The target is a PRD domain-containing protein from Granulicatella.

Target sequence: MLEEKLDVLVVADVIDEDTKKYILKASDFFRNEMKINDDTKVEVFLIHLAMAESRRRKNEVLDAKMEEIIRNEVNNHHNFAECKEFWSRLSNYIGEEVYSENELEFIYLHLLNLLEGDKDVS

Starting nanobody, numbered sequentially along the chain: QLQLVESGGGLVQAGGSLRLSCTASGSVYNNGWFRQGPGKEREFVAYIRGSDGSPYYADSVKGRFTISRDNAKNTLYLQMNSLKSEDTAVYYCAAVDLLGPSVEVVWGKGTRVTVSS

Predicted structure:
Amino acid sequence: MLEEKLDVLVVADVIDEDTKKYILKASDFFRNEMKINDDTKVEVFLIHLAMAESRRRKNEVLDAKMEEIIRNEVNNHHNFAECKEFWSRLSNYIGEEVYSENELEFIYLHLLNLLEGDKDVS
Amino acid sequence: QLQLVESGGGLVQAGGSLRLSCTASGSVYNNGWFRQGPGKEREFVAYIRGSDGSPYYADSVKGRFTISRDNAKNTLYLQMNSLKSEDTAVYYCAAVDLLGPSVEVVWGKGTRVTVSS
Repeated sequence: MLEEKLDVLVVADVIDEDTKKYILKASDFFRNEMKINDDTKVEVFLIHLAMAESRRRKNEVLDAKMEEIIRNEVNNHHNFAECKEFWSRLSNYIGEEVYSENELEFIYLHLLNLLEGDKDVS
Repeated sequence: QLQLVESGGGLVQAGGSLRLSCTASGSVYNNGWFRQGPGKEREFVAYIRGSDGSPYYADSVKGRFTISRDNAKNTLYLQMNSLKSEDTAVYYCAAVDLLGPSVEVVWGKGTRVTVSS
């Protein structure tokens, strides 16, 4: 499912082949994470990461700004430290690309949703 | 939730023509066609990019297939001419919809095309 969606994004010229490879490598990381079972949320995160990487490769600025109330919820979330540690491990695995602070805020939001859902979501 | 509904599939003789339609429940950023033949992985057929509306085709269909779009009807078309047995597949509509700093990729349920010799 993920690779088929990435193929749509490549033919649509939304991402390039190198971005697709980057995301498939990130997907590999999640297969080894025994605590993360929600394939749908993993896919949502990986599609977002594909867009962030595409913007990075094109030197495009993300114009969307996170709403202040959401940013505060993220920064004060009890899992925020775990979220940053997870990103550090994932980033180390896939090549440690540097994203802007604005990009990182959205990346953290998606990871928080993924980690929270994995623990006891129904 | 964006929905895509394909139609126009059927049985056709080699050398014949079919026209596929894909109607979206709302506006989409861009959309196109993929197909899955028996025992094969899903493959690209044709796409219309959102930025300039340019059509792109897989090499295997160039010159035989024409993709077009009617934005007023939210409908994408694939005109398939000079059909070959190799074109036998389930044809899927796919669309990209913008979702804030991300995107959503949506698939239709597919329409079957069978090309007999």

All structures and outcomes described here were predicted by a structural model, and none was verified by measurement.

## Candidate 1

Given lysine in place of the binder's Arg49 and alanine in place of its Val103, the model expected essentially unaltered binding, and the starting design remained the parent. Arg49 had hydrogen-bonded to the backbone of target Val11 and rested against Ala12 and Asp13, whereas lysine only grazed Asp13. Ala103 kept target Met51 but fell short of Leu9. Either these lost contacts mattered little or the replacements offset each other.

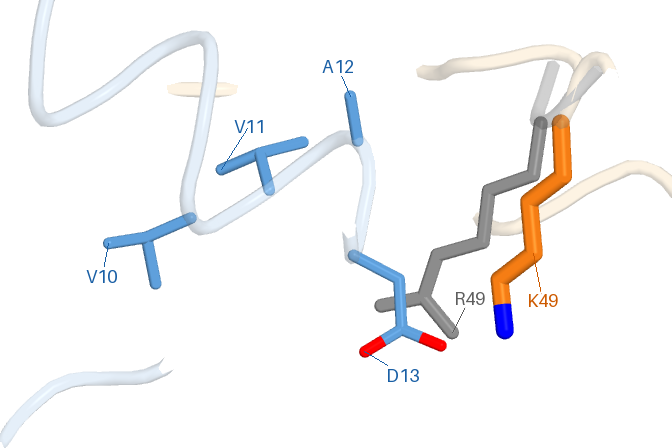
Lysine in place of Arg49 beside target Val11, Ala12 and Asp13, with the old side chain gray, the new one orange and the target's residues blue. Here and below, any dashes link polar atoms that lie close in one sampled model; the description keeps to bonds found in a majority of the models.

## Candidate 2

The predicted effect of threonine in place of Pro55 and glycine in place of Pro101 was much weaker binding, so the parent stood. The model could not place this binder reliably. Pro55 had made no lasting contact, but Pro101 had nestled against target His48, Leu62 and Phe106, its backbone hydrogen-bonded to target Arg55. Glycine probably emptied that site and loosened the loop, although it was not tested alone.

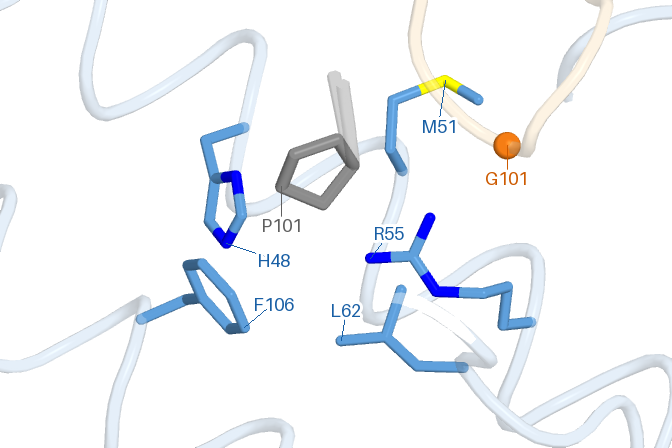
Glycine in place of Pro101, laid onto the parent's pose, with target His48, Arg55, Leu62 and Phe106.

## Candidate 3

For phenylalanine in place of both Pro101 and Val103, predicted binding was far lower, and neither was kept. No dependable complex emerged. The parent had fitted compact side chains against target His48, Leu62 and Phe106 and against Leu9 and Met51, so the aromatic rings may have needed more room than these surfaces offered.

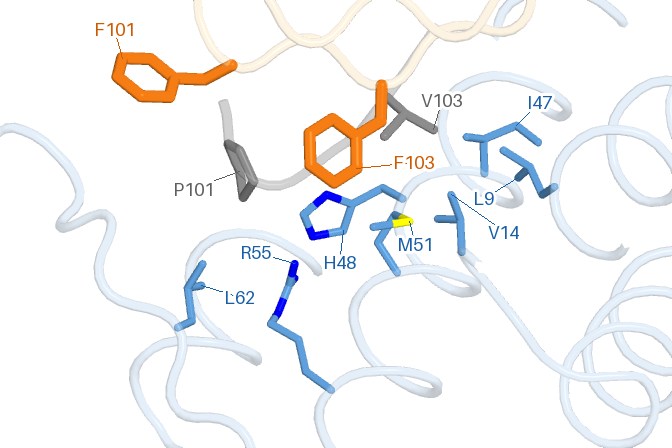
Phenylalanine in place of Pro101 and Val103, laid onto the parent's pose, with target Leu9, His48, Met51 and Leu62.

## Candidate 4

Leucine in place of Tyr47 and lysine in place of Arg49 were evaluated next, giving a predicted looser binder than the parent, which stayed. Tyr47 had covered target Val8, Val11 and Ala12, while leucine reached only Ala12. Lysine again lost the backbone hydrogen bond, and binder Asn30 settled against target Ala12. Since Lys49 had been tolerated in candidate 1, the missing ring was the likelier cause.

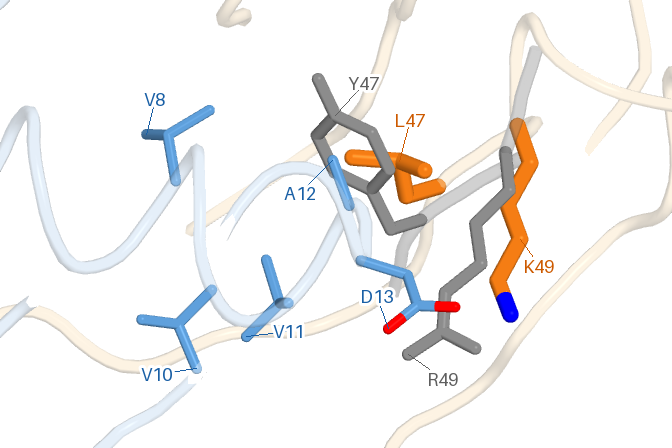
Leucine in place of Tyr47 and lysine in place of Arg49, with target Val8, Val11, Ala12 and Asp13.

## Candidate 5

The computed effect on affinity of glycine in place of Tyr47 and glutamate in place of Arg49 was severely detrimental, and both were discarded. The model found no convincing binding geometry. Glycine removed the ring covering target Val8, Val11 and Ala12, while glutamate would have brought a negative charge near target Asp13 and could not donate arginine's hydrogen bond. Either could have contributed.

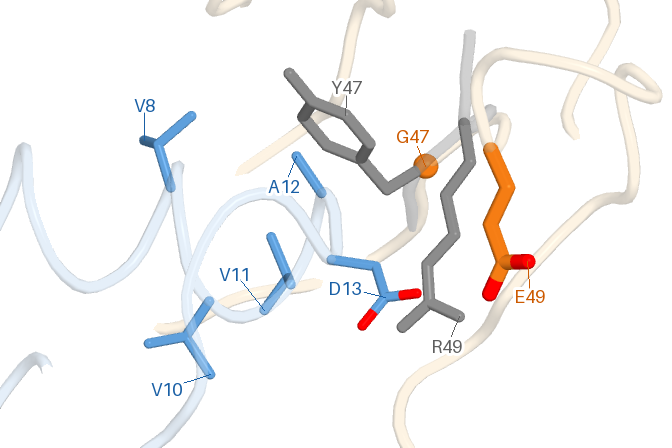
Glycine in place of Tyr47 and glutamate in place of Arg49, laid onto the parent's pose, with target Val8, Val11, Ala12 and Asp13.

## Candidate 6

Given tryptophan in place of Pro101, the model expected greatly diminished binding, and proline stayed. The binder's placement became uncertain. This lone replacement suggested that the site bounded by target His48, Leu62 and Phe106 could not accommodate a large aromatic group.

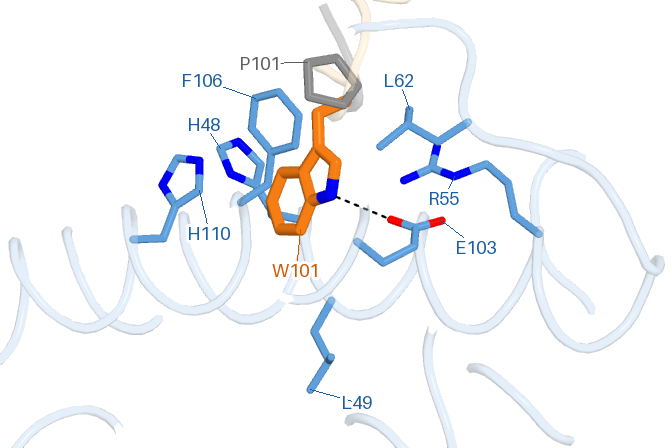
Tryptophan in place of Pro101, with target His48, Arg55, Leu62 and Phe106.

## Candidate 7

The expected effect of leucine in place of Val103 and serine in place of Val105 was far weaker binding, leaving the parent unchanged. No trustworthy arrangement was obtained. Val105 had lain across target Lys5, Val8 and Leu9, a largely nonpolar patch ill suited to serine. Leucine may also have crowded target Leu9 and Met51, which Val103 had already reached.

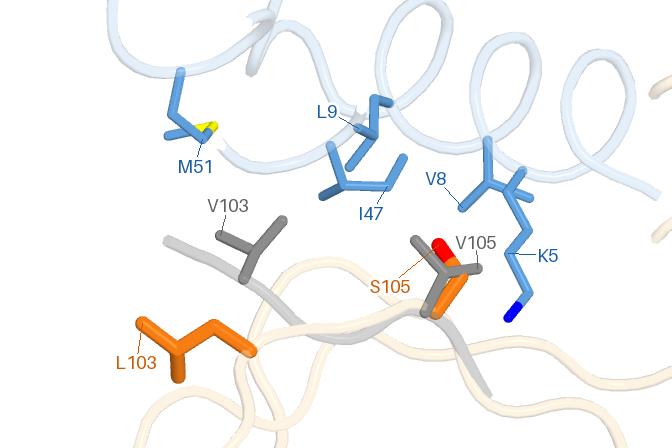
Leucine in place of Val103 and serine in place of Val105, laid onto the parent's pose, with target Lys5, Val8, Leu9 and Met51.

## Candidate 8

For proline in place of Gly100 and alanine in place of Val103, predicted binding was higher, and this candidate became the parent. Gly100 had made no persistent contact, and proline merely brushed target Ala64. Alanine again kept target Met51 and gave up Leu9. The contacts hardly explained the gain. Proline may have stiffened the loop in its bound shape, but its contribution was not isolated.

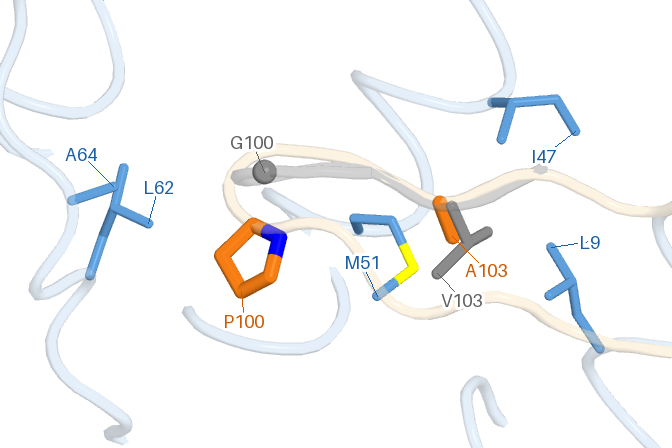
Proline in place of Gly100 and alanine in place of Val103, with target Leu9, Met51 and Ala64.

## Candidate 9

Arginine in place of Leu98 was evaluated, and the result, a predicted tighter binder than the parent, was carried forward. Both side chains leaned on target Val14, so the contacts offered no explanation. Arginine's long stem can preserve nonpolar contact, and its charge may have suited this acidic target, though no salt bridge appeared.

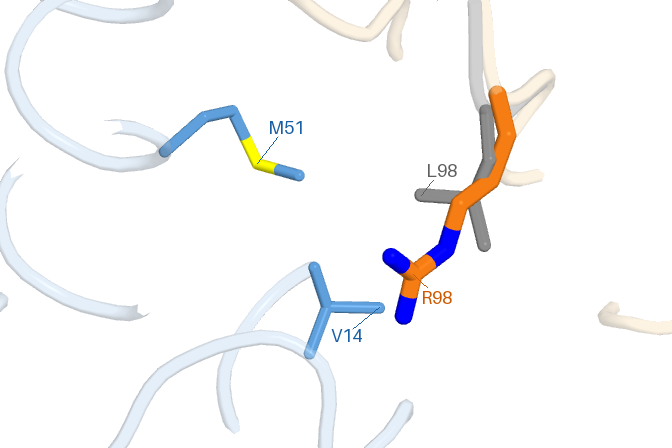
Arginine in place of Leu98, with target Val14 and Met51.

## Candidate 10

The modelled effect on affinity of histidine in place of Tyr47 and aspartate in place of Tyr56 was strongly detrimental, and neither was retained. Histidine touched target Val11 and hydrogen-bonded to its backbone, but left Val8 and Ala12. Binder Arg49 lost its own bond to that backbone and its other contacts, while binder Val96 gained target Val8 and Ala12. Position 56 stayed out of steady contact, making histidine the likelier source of disruption.

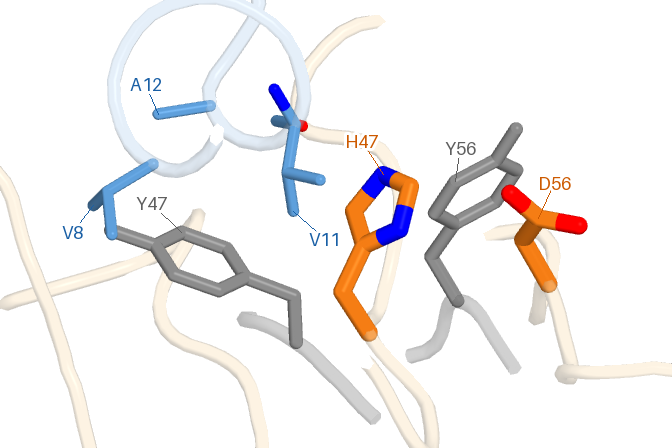
Histidine in place of Tyr47 and aspartate in place of Tyr56, with target Val8, Val11 and Ala12.

## Candidate 11

Given tyrosine in place of Ala103, the model expected sharply diminished binding, and alanine remained. The complex could no longer be modelled with confidence. A methyl group had sufficed to touch target Met51, so a phenol ring probably had nowhere to go.

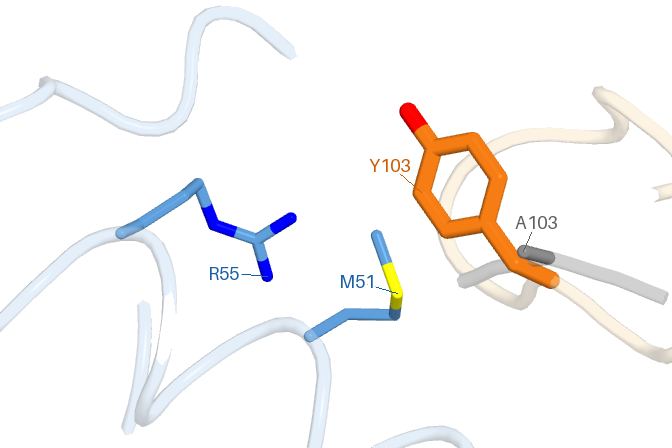
Tyrosine in place of Ala103, with target Met51 and Arg55.

## Candidate 12

The predicted effect of serine in place of Asn30 and isoleucine in place of Asp97 was stronger binding, and both passed into the new parent. Asn30 had skimmed target Ala12 and Val14, and serine skimmed only Ala12. Position 97 had no steady contact before or after. Binder Tyr29 took over target Val14 from binder Arg98, suggesting an indirect benefit from resettled loops that could not be assigned to either replacement.

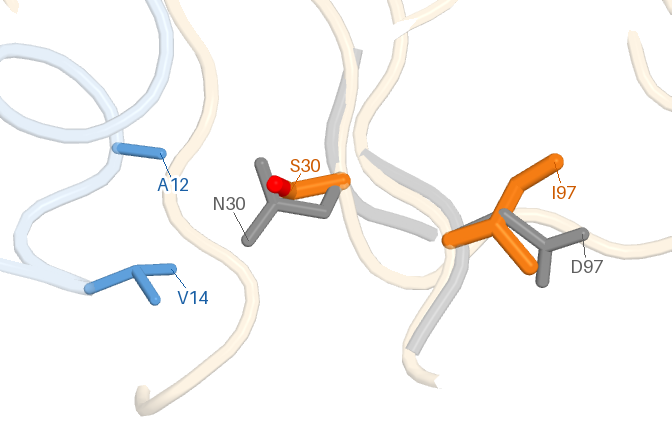
Serine in place of Asn30 and isoleucine in place of Asp97, with target Ala12 and Val14.

## Candidate 13

For tryptophan in place of Tyr29 and tyrosine in place of Val96, predicted binding was lower, and the parent was kept. Tryptophan lost Tyr29's hold on target Val14. Tyr96 reached that residue while retaining target Leu9, and binder Arg42 formed a salt bridge with target Glu4. The larger rings may have disturbed the fit by more than the new contacts repaid.

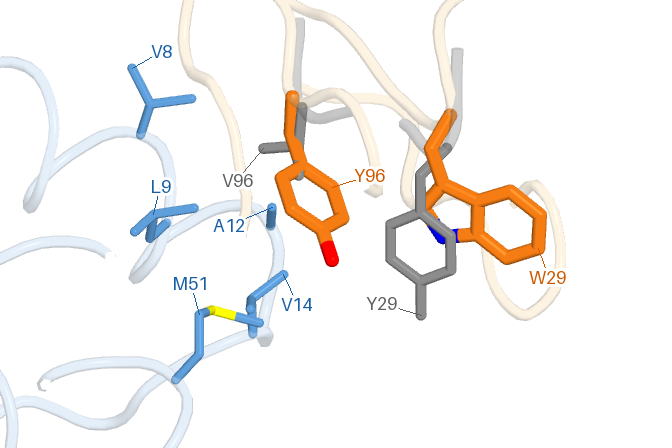
Tryptophan in place of Tyr29 and tyrosine in place of Val96, with target Leu9 and Val14.

## Candidate 14

Leucine in place of Pro101 and valine in place of Ala103 were evaluated together, giving a binder predicted to be about as tight as the parent, which stayed. Leucine preserved contact with target His48, Leu62 and Phe106, without the backbone bond to Arg55. Valine regained target Leu9, while binder Tyr29 and Ser102 lost target Val14 and His48, respectively. An aliphatic side chain apparently could substitute for proline, at least alongside Val103.

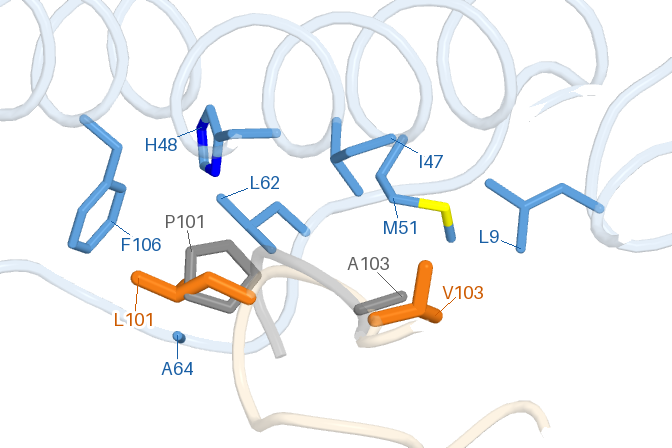
Leucine in place of Pro101 and valine in place of Ala103, with target Leu9, His48, Met51, Leu62 and Phe106.

## Candidate 15

The predicted effect on affinity of isoleucine in place of Ser102 was highly detrimental, so serine was retained. Both residues lay against target His48, and the contacts did not account for the loss. A bulkier, branched side chain may have strained the loop.

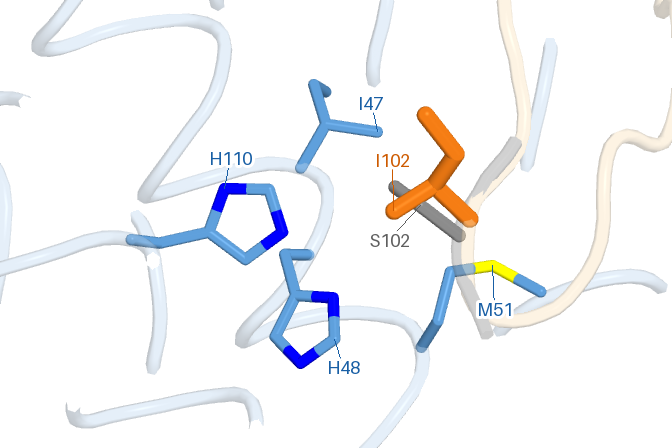
Isoleucine in place of Ser102, with target Ile47, His48 and Met51.

## Candidate 16

Given valine in place of Ser30 and glutamine in place of Val105, the model expected much diminished binding, and both were dropped. Glutamine kept target Lys5 and Val8 but lost Leu9. Binder positions 30 and 47 parted from target Ala12, binder Tyr29 left target Val14, and binder Arg49 lost its hydrogen bond. A salt bridge from binder Arg42 to target Glu4 and wider contact by binder Val96 did not compensate. As in candidate 7, a polar residue at 105 was a plausible but unisolated cause.

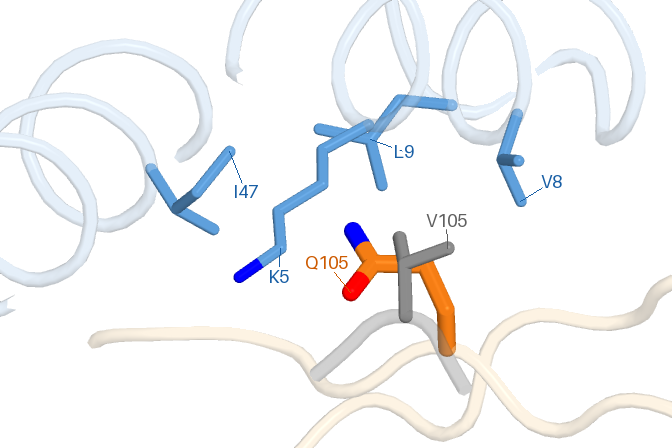
Glutamine in place of Val105, with target Lys5, Val8 and Leu9.

## Candidate 17

The expected effect of valine in place of Ser102 and phenylalanine in place of Ala103 was far weaker binding, and the parent stood. Valine added target Ile47 and Met51, and phenylalanine added target Val14, which binder Tyr29 lost. Binder Pro101, however, came away from target Leu62 and Phe106, as though the extra bulk had levered it out of its seat.

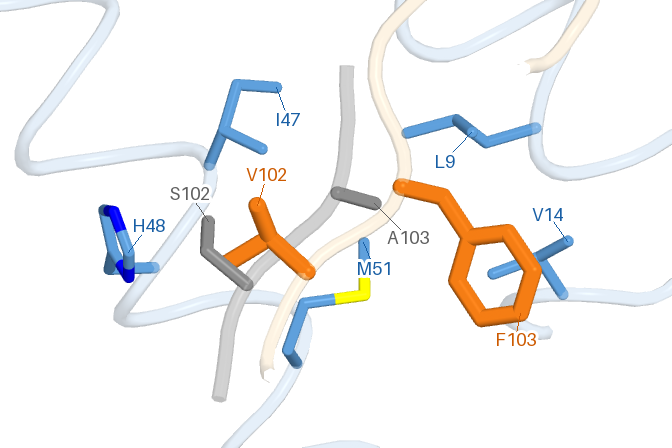
Valine in place of Ser102 and phenylalanine in place of Ala103, with target Val14, Ile47, His48 and Met51.

## What the predictions favored

Candidate 12 was the best overall, with a confidently modelled interface and far better predicted binding than the start. It carried Ser30, Ile97, Arg98, Pro100 and Ala103.

Final sequence: QLQLVESGGGLVQAGGSLRLSCTASGSVYSNGWFRQGPGKEREFVAYIRGSDGSPYYADSVKGRFTISRDNAKNTLYLQMNSLKSEDTAVYYCAAVIRLPPSAEVVWGKGTRVTVSS

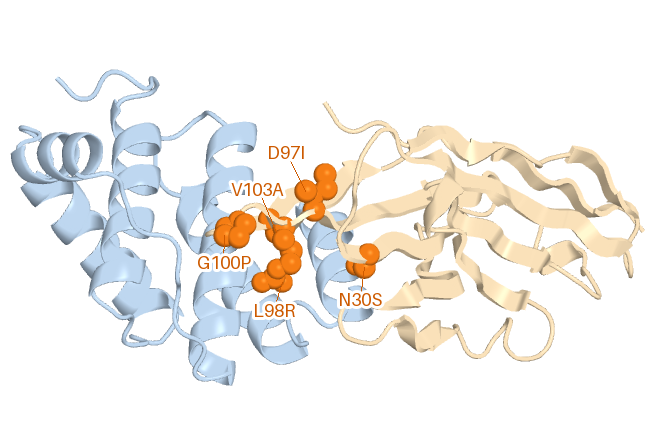
The final complex, with the target pale blue, the binder pale orange and side chains that differ from the start as orange spheres.

The predictions favored nonpolar cover for the target helix bearing Val8, Leu9, Val11 and Ala12. On the binder, that meant tyrosine at 47 and valines at 96 and 105, supported by the unvaried Phe34, Phe44, Ala94 and Trp107. Binder Arg49 bonded to that helix's backbone, although lysine was tolerated in one pairing.

Against target His48, Met51, Leu62 and Phe106, the model preferred a compact binder loop: proline or possibly leucine at 101, serine at 102, and alanine or valine at 103. The predicted gains came mostly with replacements at the rim of the interface. The designs to avoid, by these predictions, had glycine or aromatics at 101, larger residues at 102 or 103, polar residues at 105, smaller residues at 47 or an acid at 49, though many of these were tried only in pairs.